The target is a BspA family leucine-rich repeat surface protein from Helicobacter, possibly a single domain of it: MGDIDVSAVTDMGELFERSKRTDFSGIESWDASQVTDVSSMFFRAEFFNTDISKWNVSNVKNMSRMFSWATSFNQPLESWDISKVENMDSMFYGAESFSQMLDSWNLSVEKLKKYFEKHDDF

The starting binder is this nanobody, numbered sequentially along its chain: QVQLVESGGGMVQPGGSLRLSCAASGFTFRGYIMSWVRRAPGKGPEWVSTIIEMLGQINYADSVKGRFTISRDNAKNTLYLQMNSLKPEDTALYYCAAESLSDSVEHWGQGTQVTVSS

Every structure and every verdict on binding here comes from computation rather than experiment.

We begin with the binder swaps F29->S + R30->I + M54->A, and the predicted result is a loss of binding relative to the parent sequence, our best design so far. In the parent, M54 nestles among the target's F98, L102, L112 and F116, R30 hydrogen-bonds to the backbone of target S99, and F29 makes no lasting contact. The mutant cannot be placed reliably. Lost methionine packing is a plausible cause, but the swaps come together.

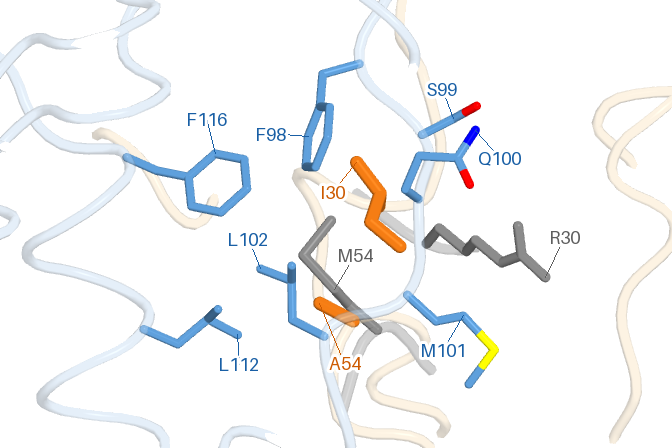
M54->A and R30->I beside target F98, S99, M101 and L102, with old side chains gray, new ones orange and target residues blue. Each close-up shows one of several predicted models, with close polar atoms joined by dashes; a bond that most other predictions lack is treated as absent in the text.

It seems that E99->D + S102->D + S104->T is about neutral for predicted binding. The shorter D99 gives up the salt bridge to target K113, but the binder's own D103 picks it up, perhaps compensating. D102 rests on target F116, and T104 stays uninvolved. We keep the parent sequence.

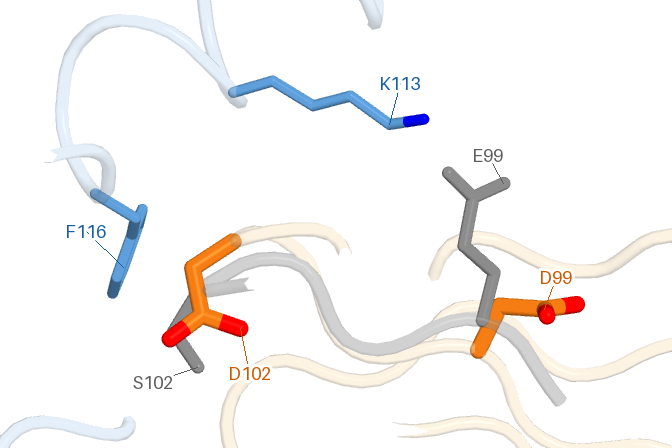
S102->D and E99->D beside target K113 and F116.

Given G31->R, the mutant is expected to surpass the parent sequence in binding. Glycine offers no stable contact, whereas arginine hydrogen-bonds to the backbone of target A95 and F98 and leans on F116. Its long reach and hydrogen-bond donors probably suit this loop's carbonyls. We carry R31 forward.

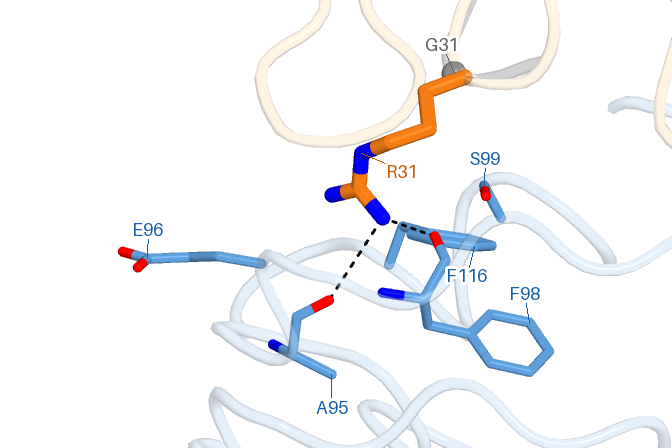
G31->R beside target A95, F98 and F116.

Predicted affinity after I52->S + M54->G + L55->M turns out far lower. In the parent, these binder residues cover a hydrophobic patch: I52 meets target V109, and L55 lies against target L102, L107, V109 and L112, next to the methionine's site. Serine and glycine would strip away much of that cover, and no dependable pose emerges.

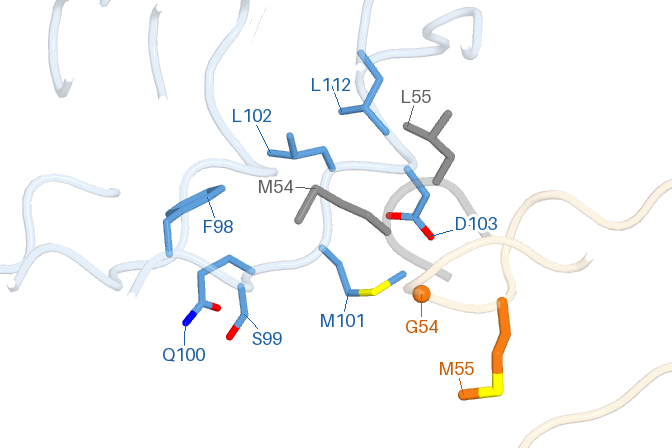
M54->G and L55->M, overlaid on the parent's pose, beside target F98, L102 and L112.

We examine I52->W + L55->V + L101->D, and the result is a large loss in computed binding. The mutant's placement is uncertain, so we reason from the parent, where L101 sits on target L112 and F116. Aspartate would put a charge on that oily surface, though the other swaps may hurt too.

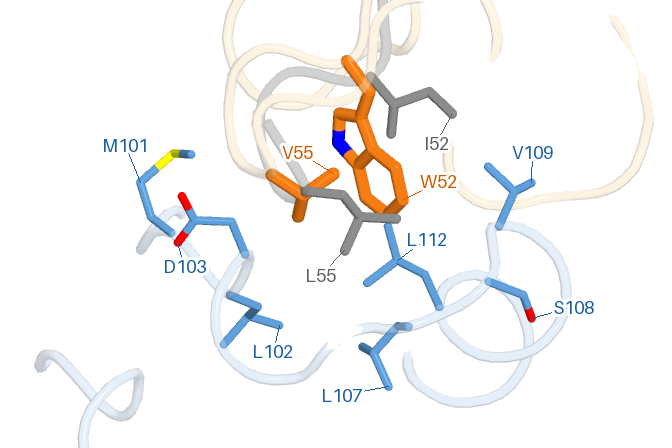
L55->V and I52->W, overlaid on the parent's pose, beside target L102, L107 and V109.

Placed in the parent sequence, R30->I + R31->Y + M54->A seems highly unfavorable to predicted binding. Both arginines that hydrogen-bond to the target's backbone are gone, and the methionine shrinks to a methyl group. With no trustworthy pose, we cannot divide the blame.

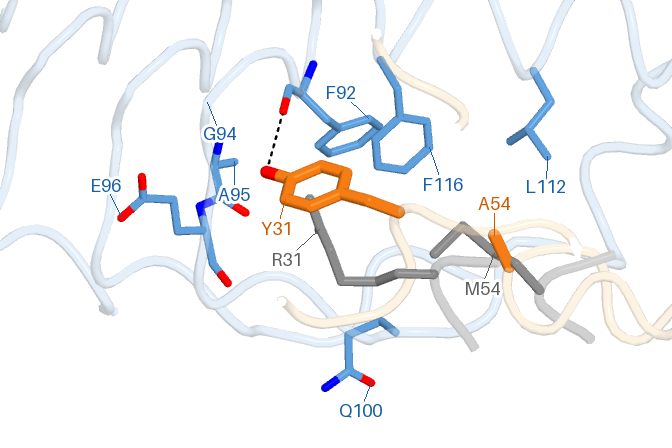
M54->A and R31->Y shown with target A95, E96, L112 and F116.

With E53->R, the mutant is expected to fall far short of the parent sequence. E53 only grazes target M101, and the mutant has no clear pose, so contacts do not explain this. Reversing the charge might disturb the binder loop that holds M54 and L55.

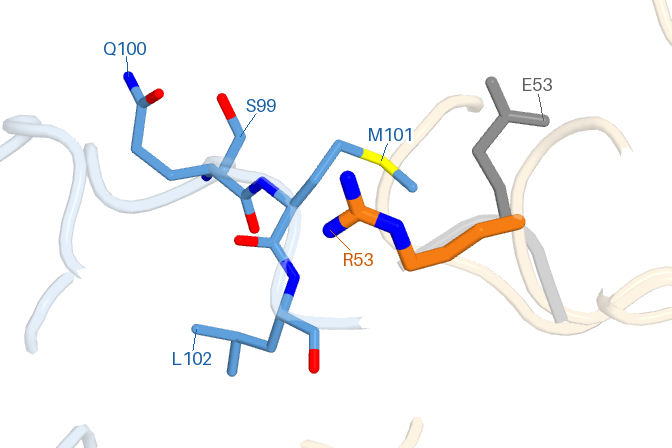
E53->R, overlaid on the parent's pose, beside target S99, Q100, M101 and L102.

Modelled affinity following E53->R + Q57->V + E99->S comes out much lower, again without a reliable pose. The parent's Q57 hydrogen-bonds to the backbone of target L107, and its E99 pairs with target K113. Losing those could matter, but E53->R is already very damaging alone.

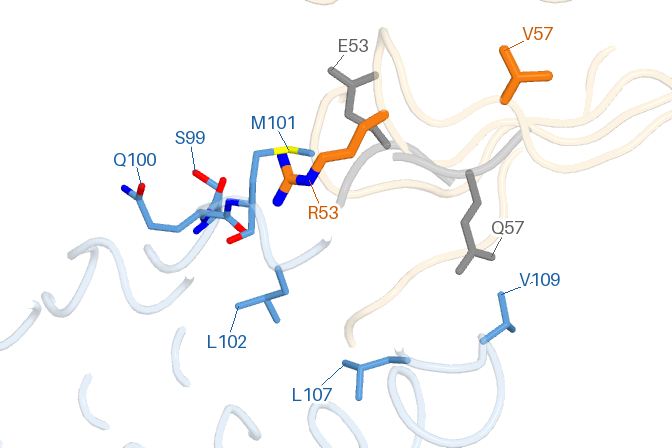
E53->R and Q57->V, overlaid on the parent's pose, beside target M101, L107 and V109.

For R30->N + I33->V + S102->Q, the prediction is a loss relative to the parent sequence. N30 keeps the hydrogen bond to target S99 but lacks arginine's packing against Q100 and M101. V33 only brushes target V109, and Q102 now touches target Y93. Reduced coverage of the target loop may contribute, though no swap is isolated.

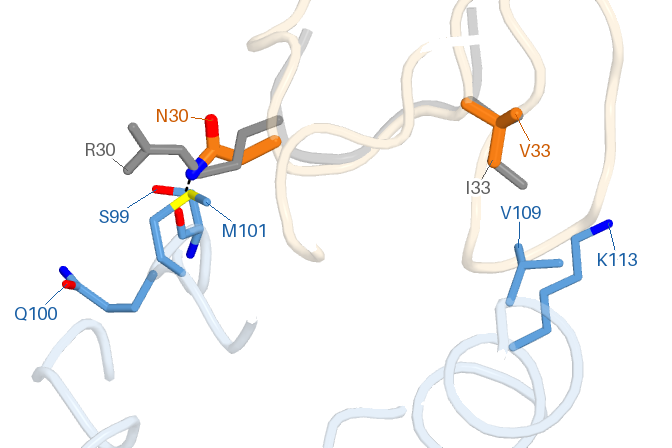
R30->N and I33->V beside target S99, Q100, M101, V109 and K113.

It appears that R30->I + M54->I + S102->I is strongly unfavorable to computed binding, and the complex is left uncertain. I30 cannot make arginine's side-chain hydrogen bond. I54 remains hydrophobic, but its branched shape may fit between target F98, L102 and F116 less well than flexible methionine does.

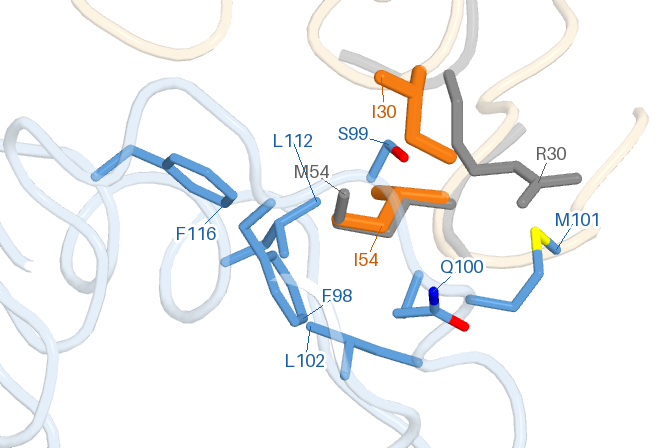
M54->I and R30->I shown with target F98, S99, L102 and F116.

Given R30->Y + I52->L + S102->L, we expect binding far below that of the parent sequence. The swaps alter the side chains facing target S99 and V109, and enlarge a serine that just skims target F116 and E117. No convincing pose is found, and the cause stays open.

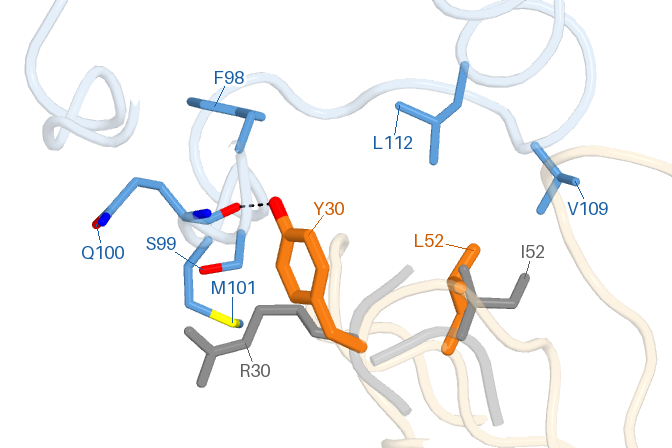
R30->Y and I52->L shown with target S99, M101 and V109.

Predicted affinity after L55->V turns out far lower. Valine still touches target L107 and L112 but loses leucine's contact with L102 and V109. New packing between binder E53 and target M101 does not make up for it. Just one carbon is gone, which suggests that this hydrophobic patch demands leucine's reach.

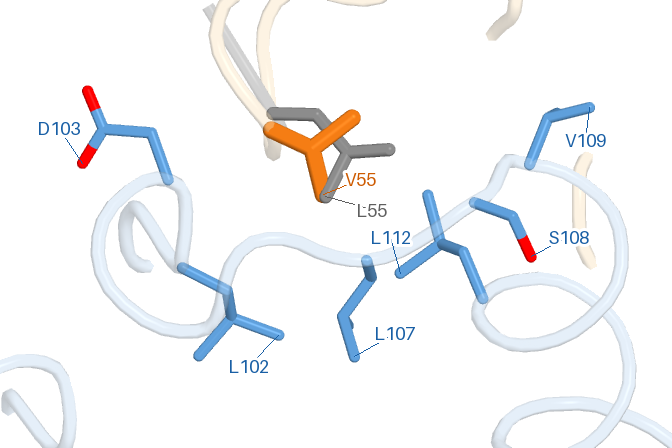
L55->V beside target L102, L107, V109 and L112.

We look at R30->I + R31->F + L101->I, and the computed result is a loss of binding. I30 and F31 still lie on the target loop around S99, but the arginines' hydrogen bonds vanish, and binder M54 loses its hold on target F98, S99 and D103. I101 keeps leucine's partners and adds target K113, which also gains a hydrogen bond from binder S104. Apparently those additions cannot repay the losses.

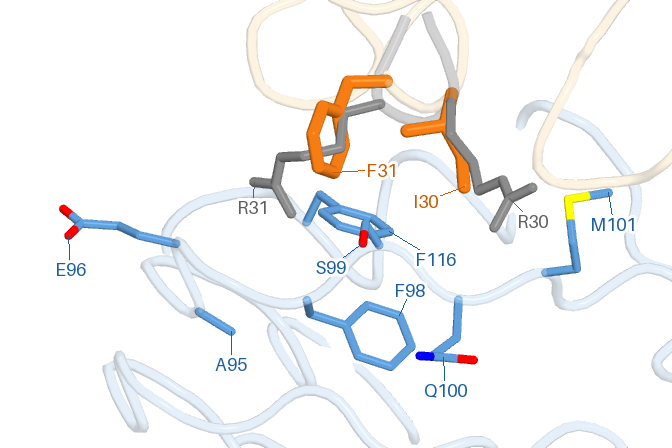
R31->F and R30->I beside target A95, F98, S99 and M101.

It seems that L101->W, placed in the parent sequence, is very unfavorable to predicted binding. Leucine fits against L112 and F116 on a target helix, whereas the tryptophan mutant cannot be positioned with any certainty. Both side chains are hydrophobic, so the likely problem is that the double ring is too bulky for the space.

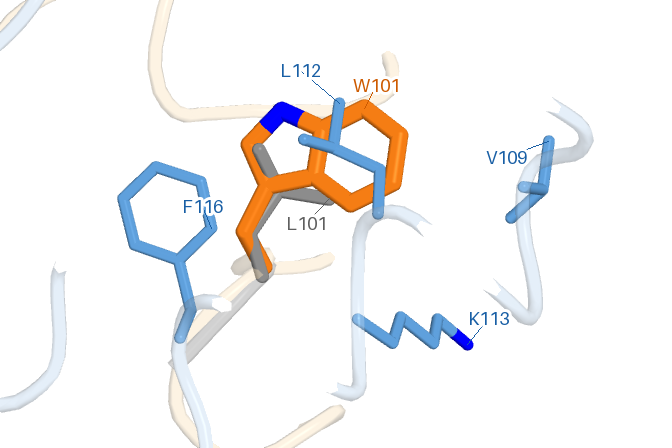
L101->W shown with target V109, L112, K113 and F116.

Given I52->V, the mutant is expected to bind better than the parent sequence. Valine meets target V109 just as isoleucine does, and binder R31 actually stops packing against target F116, so the contacts do not explain the gain. V52 joins R31 in the parent sequence.

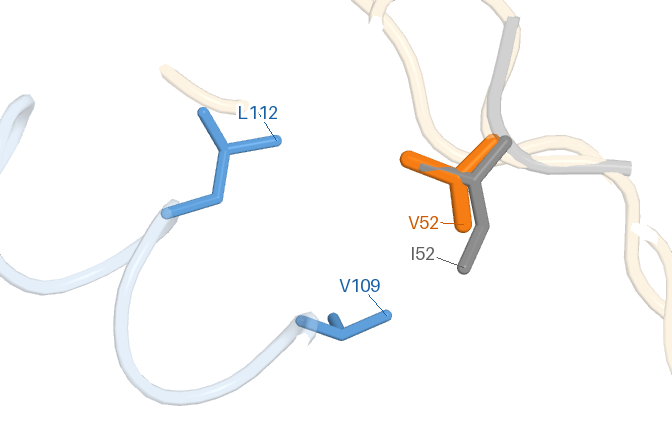
I52->V beside target V109 and L112.

Modelled affinity following R30->N + G56->A + E99->Y turns out higher. A56 settles against target D103, which glycine hardly reaches, and Y99 trades the salt bridge with target K113 for packing against it. N30 still touches target S99 but gives up arginine's hydrogen bond and its contact with Q100 and M101. Binder R31 and M54 also lose packing with target S99 and L112, respectively. The new packing may outweigh these losses, and we carry all three swaps forward.

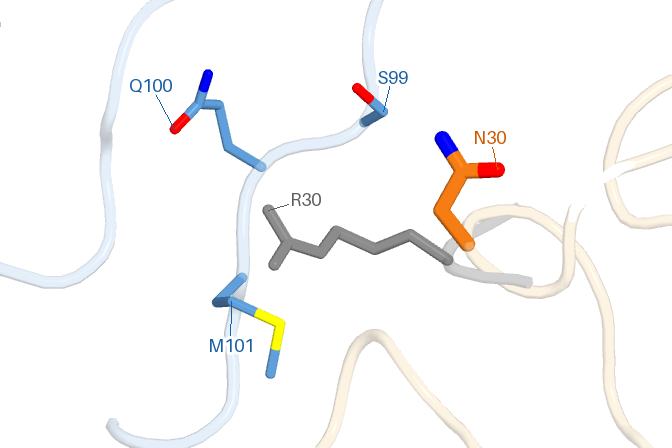
R30->N beside target S99, Q100 and M101.

We examine L55->W, and the result is a large predicted loss relative to the parent sequence. Leucine is tucked among target L102, L107 and L112, and with tryptophan no credible pose remains. Since the smaller valine also does badly here, this site seems to select for size and shape as well as hydrophobicity.

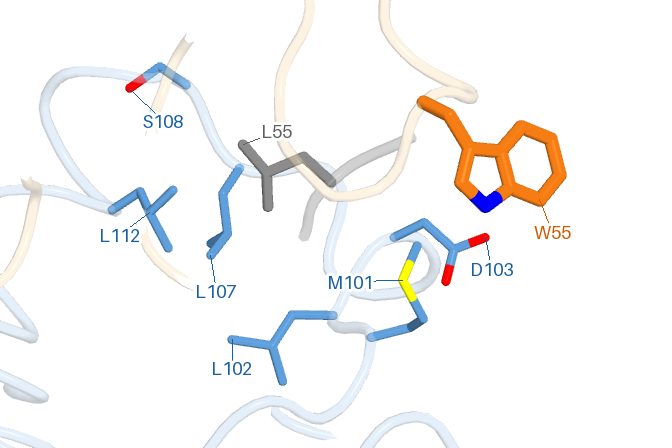
L55->W, overlaid on the parent's pose, beside target L102, L107 and L112.

It appears that Y99->E is unfavorable to computed binding. Glutamate restores the salt bridge to target K113, and binder M54 and L55 regain target L112 and V109, respectively. However, the lysine loses its packing with both the tyrosine and binder I33. This single swap shows that Y99 contributes in this setting, probably because a ring against the lysine's hydrocarbon stem is worth more than a charge pair. We keep Y99.

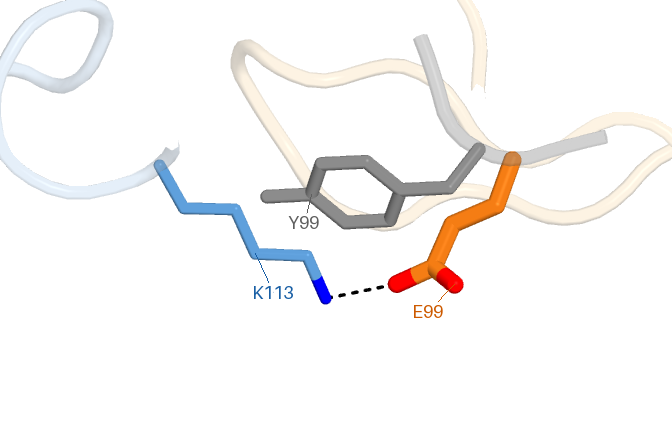
Y99->E beside target K113.

The best design overall carries R30->N + G31->R + I52->V + G56->A + E99->Y, has a confidently modelled interface, and is predicted to bind far better than the starting nanobody: QVQLVESGGGMVQPGGSLRLSCAASGFTFNRYIMSWVRRAPGKGPEWVSTIVEMLAQINYADSVKGRFTISRDNAKNTLYLQMNSLKPEDTALYYCAAYSLSDSVEHWGQGTQVTVSS

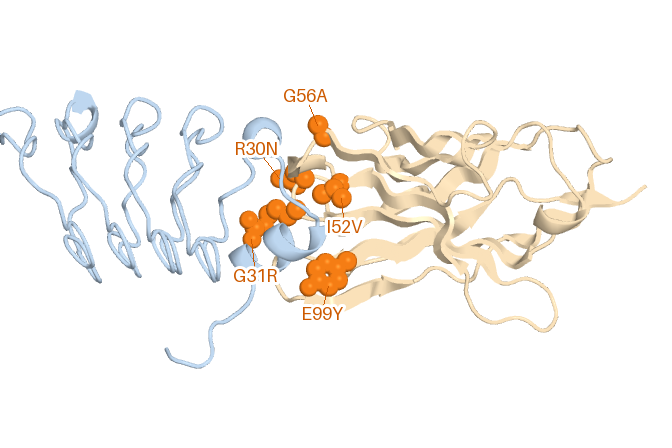
The final complex, with the target pale blue, the binder pale orange and the side chains that differ from the start as orange spheres.

So what does this target want from a binder? The predictions favor closely fitted hydrophobic side chains over the target patch formed by F98, L102, L107, V109, L112 and F116. On the binder, that means leucine at 55 and 101, a compact valine at 52, and probably methionine at 54, whose backbone also hydrogen-bonds to target L102. Every mutant lacking that methionine fares worse, though always with other swaps alongside.

Around this core, the predictions favor arginine at binder position 31, reaching the backbone of target A95 and F98, and tyrosine at 99, packing on target K113 together with binder I33. The binder's Q57 keeps its hydrogen bond to target L107, and N30 and A56 belong to the best design, but none of these three is tested alone.

The predictions argue against tryptophan at binder positions 55 and 101, a shortened side chain at 55, and arginine at 53. Less directly, they discourage a small or branched residue at 54, an aromatic ring at 31 and a charge at 101.